# Shaping a minibinder against a Bacillaceae galectin

The target is a galectin from Bacillaceae, or possibly one domain of it.

Target sequence: MNTYRIQFQSVWEKTMADDQKEKFTRIVSALPFTENQLTTKAVISNYKDNGGFVVTVLLNNGYPDSLHINQAYIKVTNSDDTLIAEGRFKPNLIINPHCSQPWSFVFSKEMVIHWNEALHQLNINVEVLNDD

Starting binder sequence: MSKIIKVRYEIEILGEDGEIILPKQTGEIEFPKSDYQDGFNKLTDVLEKVLDKLDKKPIPEDLQKKINSVLFNNLMAFALIIDKEEQELKIKVQ

All structures and outcomes here are predictions from a model, not measurements, and real binding may differ.

## Facing the target helix around Val11

Step 1 makes three swaps in the binder: p.Leu47Glu, p.Glu48Ile and p.Ile82Val. On its first helix, Leu47 grazes target Val11, while Glu48 rests against that valine and hydrogen-bonds to target Ser10. Loop residue Ile82 lies against target Asn50. The variant ranks far worse than the starting design, which remains the reference. The model cannot place it reliably, so there are no new contacts to explain the result.

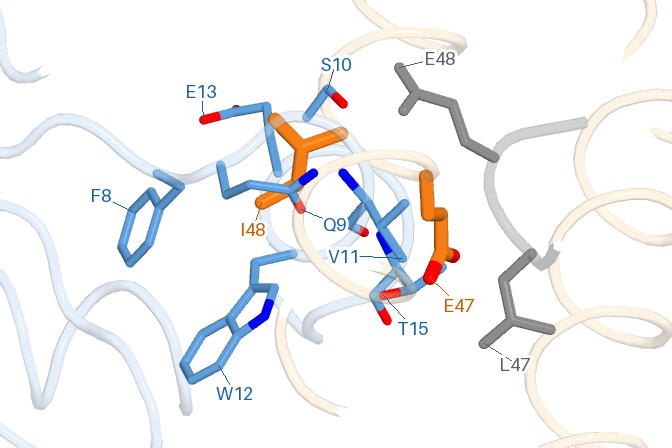
Binder swaps p.Glu48Ile and p.Leu47Glu, overlaid on the reference pose, with old side chains gray, new ones orange, and target residues including Ser10, Val11 and Trp12 blue. The close-ups each come from a single predicted structure, whose polar contacts are dashed; a bond that most other predictions lack is treated as absent in the text.

Step 2 combines p.Glu48Thr, p.Leu51Tyr and p.Asn68Thr. A turn beyond Glu48, binder Leu51 covers target Val11, Lys14 and Thr15; Asn68, on the binder's second helix, touches Thr15 and bonds to the Lys14 backbone. By the model, this design is far less likely to bind. Thr48 keeps Val11 but loses the Ser10 bond. Tyr51 takes over the backbone bond while leaving Val11 and Thr15, and Thr68 meets target Thr15 and Met16. The binder probably fits this helix less closely.

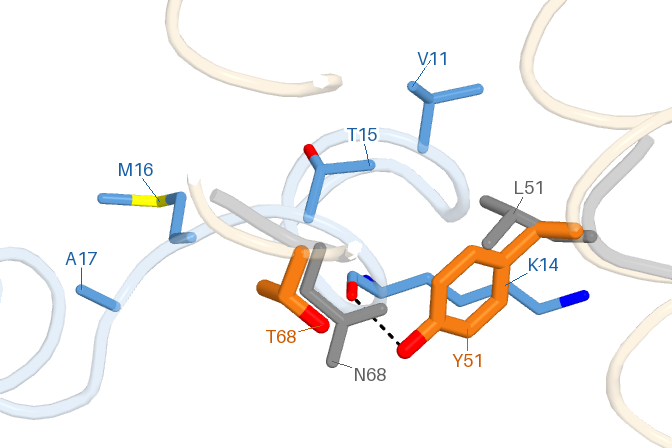
Swaps p.Asn68Thr and p.Leu51Tyr beside target Val11, Lys14, Thr15 and Met16.

## The strands around target Lys48 and Val106

Step 3 brings p.Tyr36Glu, p.Leu63Lys and p.Leu80Gln. Tyr36, on the binder's first helix, leans on target Val106. On the second helix, Leu80 touches target Val54 and Leu63 has no lasting contact. The design ranks better and becomes the reference, carrying all three swaps forward. Glu36 forms a salt bridge with target Lys48, hydrogen-bonds to Asn50 and lies against Ser108, which the backbones of binder Glu36 and Lys33 both bond to. Gln80 bonds to target Asn46. This polar network plausibly outweighs the losses, which include binder Asn41's bond to target Lys90 and binder Ala79's contact with Val54.

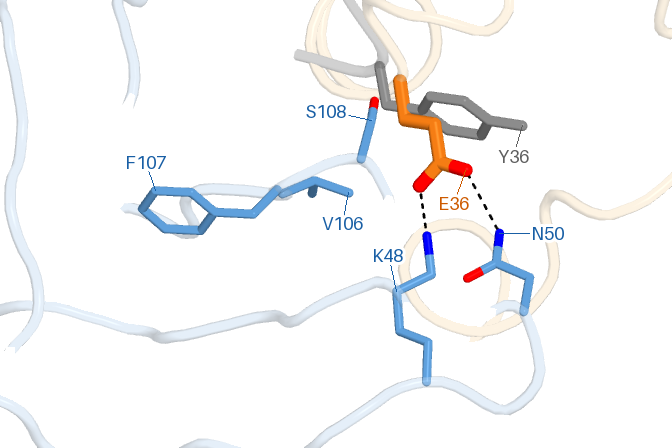
The p.Tyr36Glu swap among target Lys48, Asn50, Val106 and Ser108.

Step 4 tries p.Asn41Gln, p.Gln80Phe and p.Ile81Met. On the binder's first helix, Asn41 only brushes target Lys90 and Trp103; Gln80 has its bond to target Asn46, and loop residue Ile81 has no steady partner. The model finds this variant more likely to bind, and it becomes the reference with all three swaps. Gln41, one methylene longer, reaches the Lys90 backbone and touches target Pro91. Phe80 spreads across target Asn46, Lys48 and Val54, while Met81 stays unengaged. Packing against target Val106 passes from binder Gln37 to Glu36. The longer amide and the broad ring could each contribute.

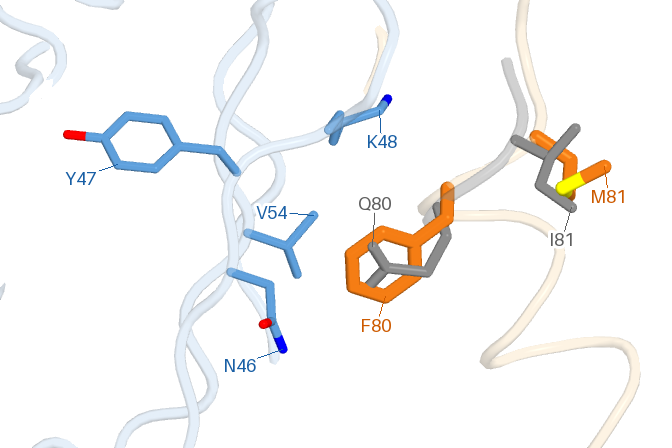
Swaps p.Gln80Phe and p.Ile81Met with target Asn46, Tyr47, Lys48 and Val54.

Step 5 introduces p.Glu36Lys, p.Ser69Leu and p.Phe72Pro. Binder Glu36 pairs with target Lys48. On the second helix, Ser69 skims target Thr15, and Phe72 nestles among target Trp12, Thr15, Met16 and Gln20. This combination ranks far worse. No dependable pose emerges, but chemistry suggests two causes: lysine puts a like charge near Lys48, and proline removes a large ring while tending to break the helix.

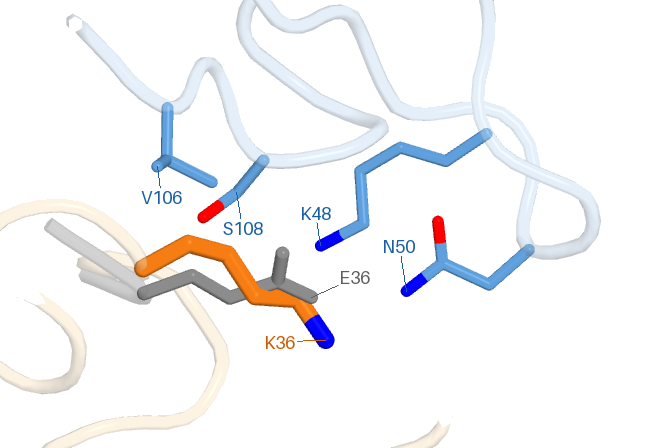
The p.Glu36Lys swap, overlaid on the reference pose, near target Lys48, Asn50, Val106 and Ser108.

Step 6 consists of p.Lys33Arg, p.Glu36Gln and p.Leu51Lys. Binder loop residue Lys33 bonds through its backbone to target Ser108, Glu36 holds its polar network, and Leu51 covers target Val11, Lys14 and Thr15. The ranking is about the same, and the reference stays. Gln36 hydrogen-bonds to target Lys48 and still touches Ser108; Lys51 keeps Lys14 and Thr15. New salt bridges join binder Arg33 to target Glu110 and binder Glu48 to target Lys14. A neutral polar residue may suffice at position 36, or the new bridges may mask a cost.

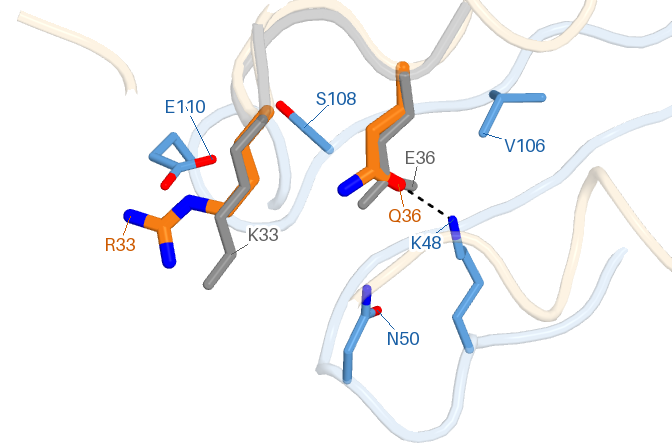
Swaps p.Glu36Gln and p.Lys33Arg with target Lys48, Asn50, Ser108 and Glu110.

## Around target Val11 and Trp12

Step 7 applies p.Leu47Glu, p.Phe72Ile and p.Leu75Tyr. Binder Leu47 and Leu75 sit at the fringe of target Val11, with Leu75 also near Trp12, while Phe72 spans target Trp12, Thr15, Met16 and Gln20. Binding is less likely, by the model. Ile72 retains only Thr15, and Glu47 remains peripheral. Tyr75 gains packing with Val11 and a hydrogen bond to Trp12, apparently too little to make up for the missing phenyl ring.

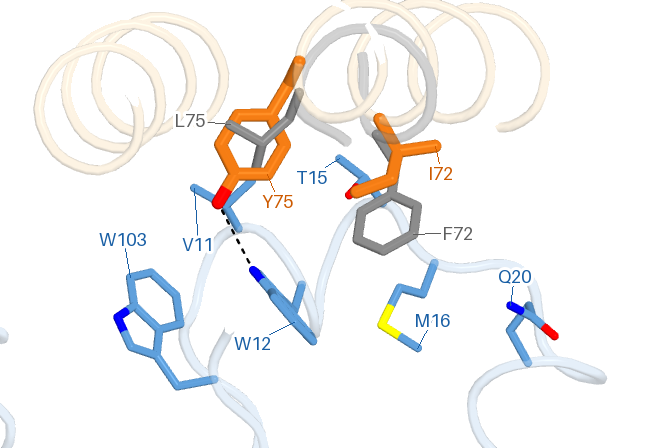
Swaps p.Phe72Ile and p.Leu75Tyr facing target Val11, Trp12, Thr15, Met16 and Gln20.

In step 8 the swaps are p.Glu48Ser, p.Leu51Tyr and p.Ala79Glu. Binder Glu48 bonds to target Ser10 and shares Val11 with Leu51; Ala79 touches target Val54 and bonds through its backbone to target Lys48. The result ranks worse. Glu79 adds target Val106 and a bond to Ser104, and binder Leu47 settles onto Val11. However, Ser48 misses Ser10, Tyr51 leaves Val11, binder Asp52 loses its salt bridge to target Lys14, and Phe72 slips off target Trp12. Losses along the helix seem to exceed gains on the strands.

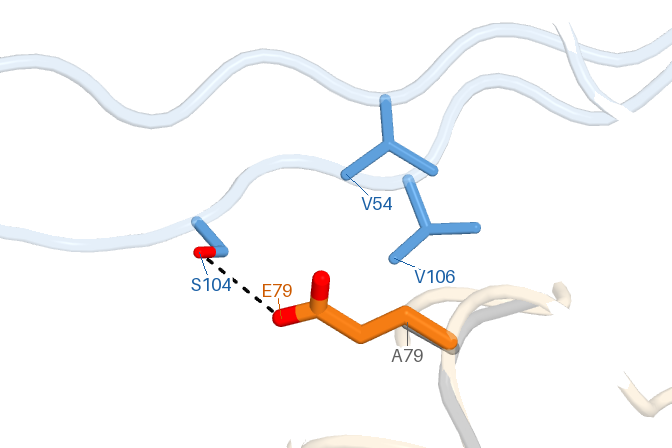
The p.Ala79Glu swap beside target Val54, Ser104 and Val106.

Step 9 puts in three aromatics: p.Glu36Phe, p.Thr44Trp and p.Phe72Tyr. Binder Glu36 engages target Lys48 and Asn50, Thr44 on the first helix touches target Val11 and Trp103, and Phe72 occupies its site by target Trp12. The model rates the variant far less likely to bind. Phe36 cannot make the polar side-chain bonds, Trp44 trades Trp103 for Trp12, and Tyr72 keeps only target Thr15 and Met16. Binder Phe40, Gln41 and Glu48 also lose contacts, suggesting that the added bulk displaces the first helix.

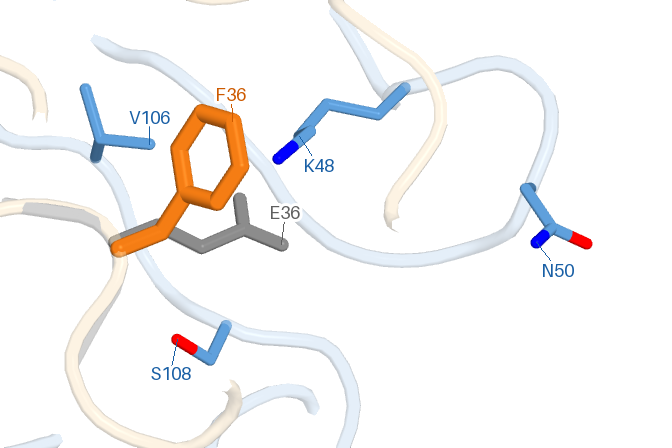
The p.Glu36Phe swap with target Lys48, Asn50, Val106 and Ser108.

Step 10 makes p.Glu48Gln, p.Lys49Glu and p.Glu85Asp. Of these binder residues, only Glu48 steadily meets the target, at Ser10 and Val11. The design is about as likely to bind as the reference, by the model, and is not carried forward. Gln48 preserves both contacts, and the other two still make none. Reach and hydrogen bonding therefore appear to matter more than charge at position 48.

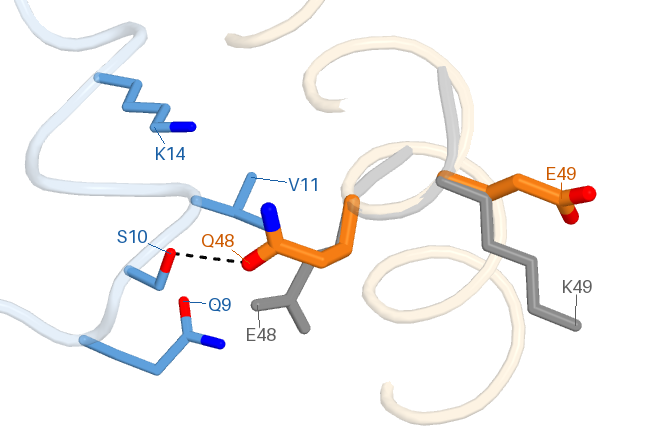
Swaps p.Glu48Gln and p.Lys49Glu with target Gln9, Ser10, Val11 and Lys14.

## Target Trp103 to Ser108 and the neighbouring helices

Step 11 groups p.Glu36Val, p.Gln37Met and p.Phe40Gln on the binder's first helix. Next to Glu36 and its salt bridge, Gln37 hydrogen-bonds to the backbone of target Ser104 and Val106 and lies against Phe89 and Phe105. Binder Phe40 covers target Trp103, Ser104 and Val106. This set ranks far worse. Val36 and Met37 still touch the strand, but without polar bonds, and Gln40 disengages. Despite some new contacts elsewhere, bonds to target Ser108 and Lys90 also vanish. Hydrogen bonds are directional, so losing them probably loosens the helix's alignment.

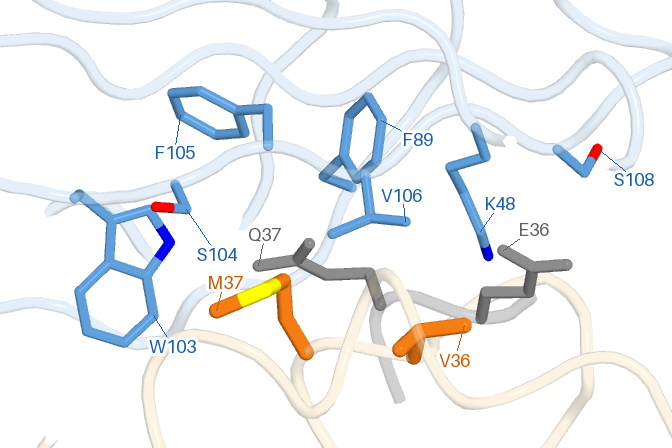
Swaps p.Gln37Met and p.Glu36Val near target Lys48, Phe89, Trp103, Ser104 and Val106.

Step 12 tests p.Ser34Gln, p.Phe72Ser and p.Ile82Tyr. Binder loop residues Ser34 and Ile82 use their backbones to bond to target Ser108 and Asn50, respectively, and Phe72 fills the site by target Trp12. Predicted binding becomes far less likely. Gln34 keeps its bond, but Ser72 touches only target Thr15 and Tyr82 has no stable partner. Binder Glu36, Gln41 and Thr44 lose packing too. Serine is probably too small and polar to stand in for the ring, though the swap at 82 may share the blame.

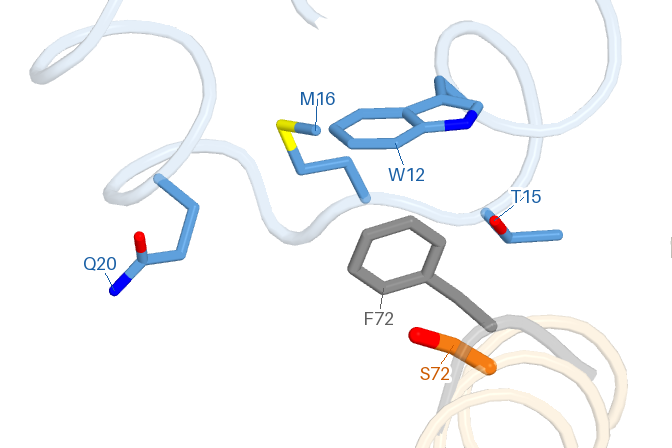
The p.Phe72Ser swap among target Trp12, Thr15, Met16 and Gln20.

Step 13 uses p.Glu36Leu, p.Gln37Gly and p.Phe80Ile. Binder Glu36 pairs with target Lys48, Gln37 bonds to the target strand's backbone, and Phe80 covers target Asn46, Lys48 and Val54. Against the reference, it ranks worse. Leu36 merely rests on target Val106 and Ser108, Gly37 hardly reaches the surface, and Ile80 makes only a backbone bond to Lys48. The bonds to target Ser108 and Lys90 disappear again, consistent with Glu36 and Gln37 helping to position their neighbours.

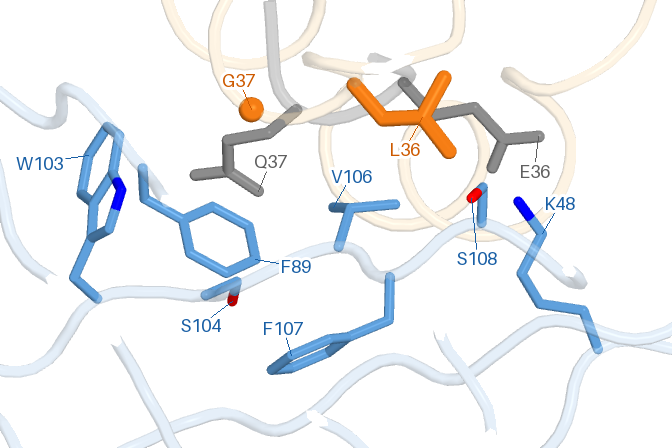
Swaps p.Glu36Leu and p.Gln37Gly with target Lys48, Phe89, Ser104, Val106 and Ser108.

Step 14 involves p.Glu48Tyr, p.Leu51Arg and p.Leu71Ile. Binder Glu48 bonds to target Ser10, Leu51 spans target Val11, Lys14 and Thr15, and Leu71 just reaches Thr15. The model judges this design less likely to bind. Tyr48 lies on Ser10 and Val11 without the hydrogen bond, Arg51 gives up Val11, and Ile71 meets Thr15 more fully. Binder Glu36 loses target Val106, and binder Asp52 its bridge to Lys14. The extra packing seems a poor exchange for these interactions.

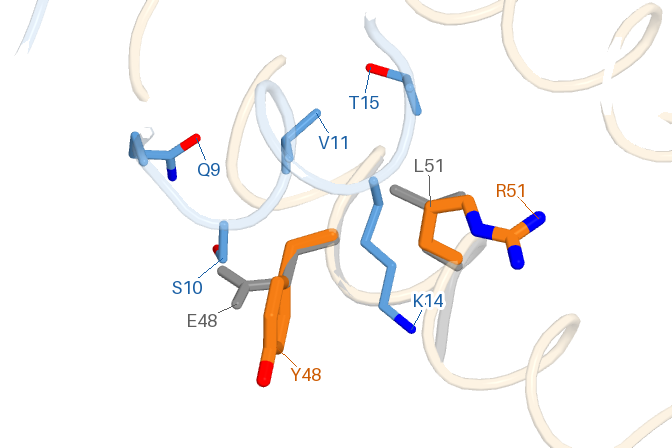
Swaps p.Leu51Arg and p.Glu48Tyr along target Ser10, Val11, Lys14 and Thr15.

## Across both binder helices

Step 15 combines p.Ser34Trp, p.Gln41Trp and p.Met76Phe. Binder Ser34 bonds to target Ser108, Gln41 engages target Lys90 and Pro91, and Met76 on the second helix rests against target Trp12. The ranking is far worse. The model settles on no trustworthy arrangement, so crowding by three larger side chains is only a guess at the cause.

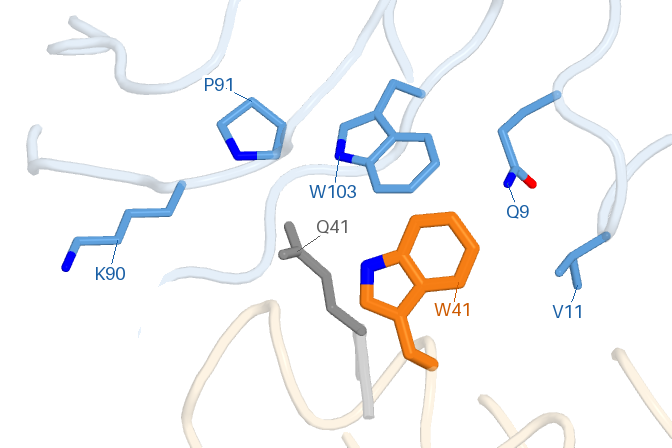
The p.Gln41Trp swap with target Gln9, Val11, Lys90, Pro91 and Trp103.

Step 16 brings p.Asp35His, p.Met76Ser and p.Phe80Lys. Binder loop residue Asp35 grazes target Ser108, Met76 touches target Trp12, and Phe80 lies over target Asn46, Lys48 and Val54. By the model, the variant is less likely to bind. His35 stays marginal, Ser76 loses Trp12, Lys80 only skims Asn46 and Lys48, and binder Glu36 leaves target Val106. Lost nonpolar packing is the likely cost, perhaps with repulsion between the two lysines.

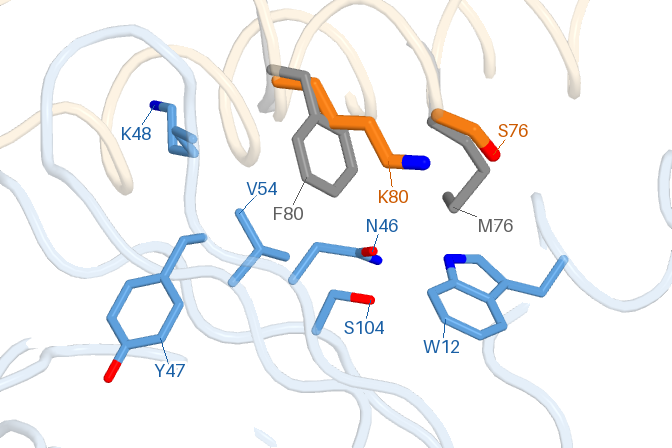
Swaps p.Phe80Lys and p.Met76Ser near target Trp12, Asn46, Lys48 and Val54.

Step 17 makes p.Gln37Ile, p.Thr44Tyr and p.Phe80Asp. Binder Gln37 bonds to the backbone of target Ser104 and Val106, Thr44 sits against target Val11 and Trp103, and Phe80 covers the patch at target Val54. This design ranks far worse. Its placement is too uncertain to read contacts from, but isoleucine cannot form glutamine's hydrogen bonds, tyrosine may be too large, and aspartate offers little nonpolar surface.

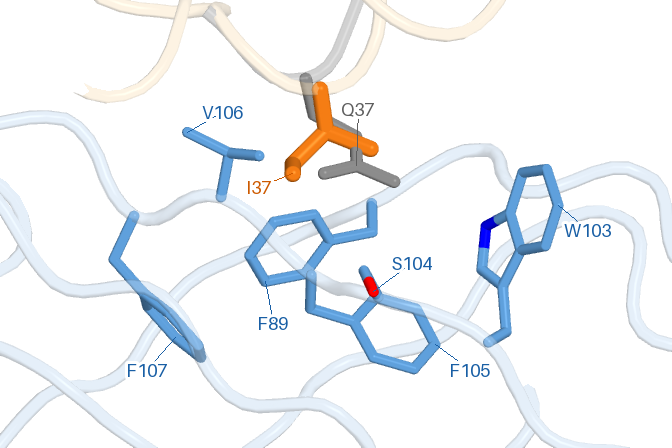
The p.Gln37Ile swap, overlaid on the reference pose, beside target Phe89, Ser104, Phe105 and Val106.

Step 18 tries p.Phe72Leu, p.Ala79Ser and p.Ile82Met. Binder Phe72 touches target Trp12, Thr15, Met16 and Gln20, Ala79 meets target Val54 and Lys48, and the Ile82 backbone bonds to target Asn50. The model finds binding less likely. Leu72 keeps only Thr15 and Met16, Ser79 retains its backbone bond but loses Val54, and Met82 makes glancing contacts alone. Hydrophobic character at 72 seems insufficient without the ring's reach, although the other swaps may contribute.

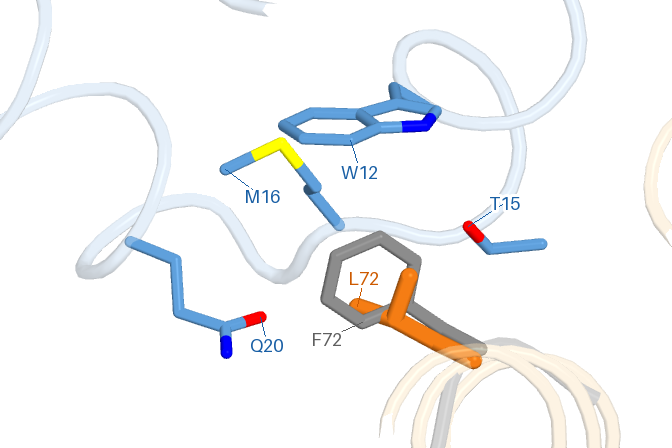
The p.Phe72Leu swap facing target Trp12, Thr15, Met16 and Gln20.

## The interface as a whole

The best design is the reference from step 4, which ranks far better than the start and has a confidently predicted interface. Its net swaps are p.Tyr36Glu, p.Asn41Gln, p.Leu63Lys, p.Leu80Phe and p.Ile81Met.

Final binder sequence: MSKIIKVRYEIEILGEDGEIILPKQTGEIEFPKSDEQDGFQKLTDVLEKVLDKLDKKPIPEDKQKKINSVLFNNLMAFAFMIDKEEQELKIKVQ

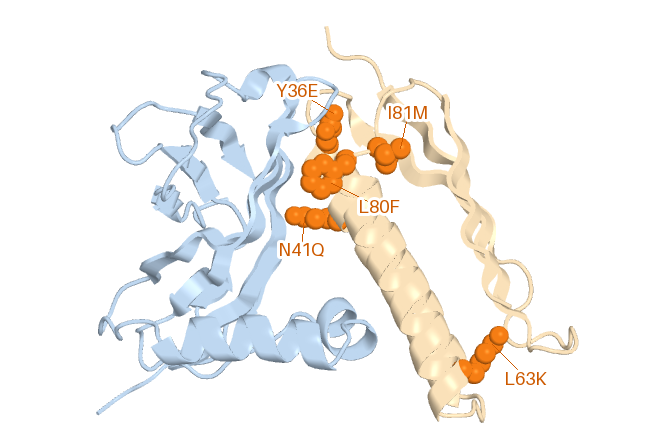
The final complex, with the target pale blue, the binder pale orange, and side chains that differ from the start as orange spheres.

Because every step changes three residues, preferences at single positions are inferences. Along the target's strands, the predictions favor polar binder side chains with enough reach: glutamate, or perhaps glutamine, at 36 for target Lys48, and glutamine at 37 for the backbone of target Ser104 and Val106. Nearby, binder Gln41 reaches the target's Lys90 loop, and Phe40 covers target Trp103.

Along the target's Val11 helix, they favor a compact threonine at binder position 44 and glutamate or glutamine at 48 for target Ser10. Leucine suits 51, though lysine is tolerated in one combination. Binder Asp52 and Asp55 pair with target Lys14 but are never varied. On the binder's second helix, the favored arrangement has phenylalanine at 72 and methionine at 76 against target Trp12, with alanine at 79 and phenylalanine at 80 over target Val54.

The predictions disfavor combinations that replace binder Phe72 or Gln37, put a nonpolar or positive residue at 36, add large aromatics at 41 or 44, drop the hydrogen bond from 48, or place a charge at 80.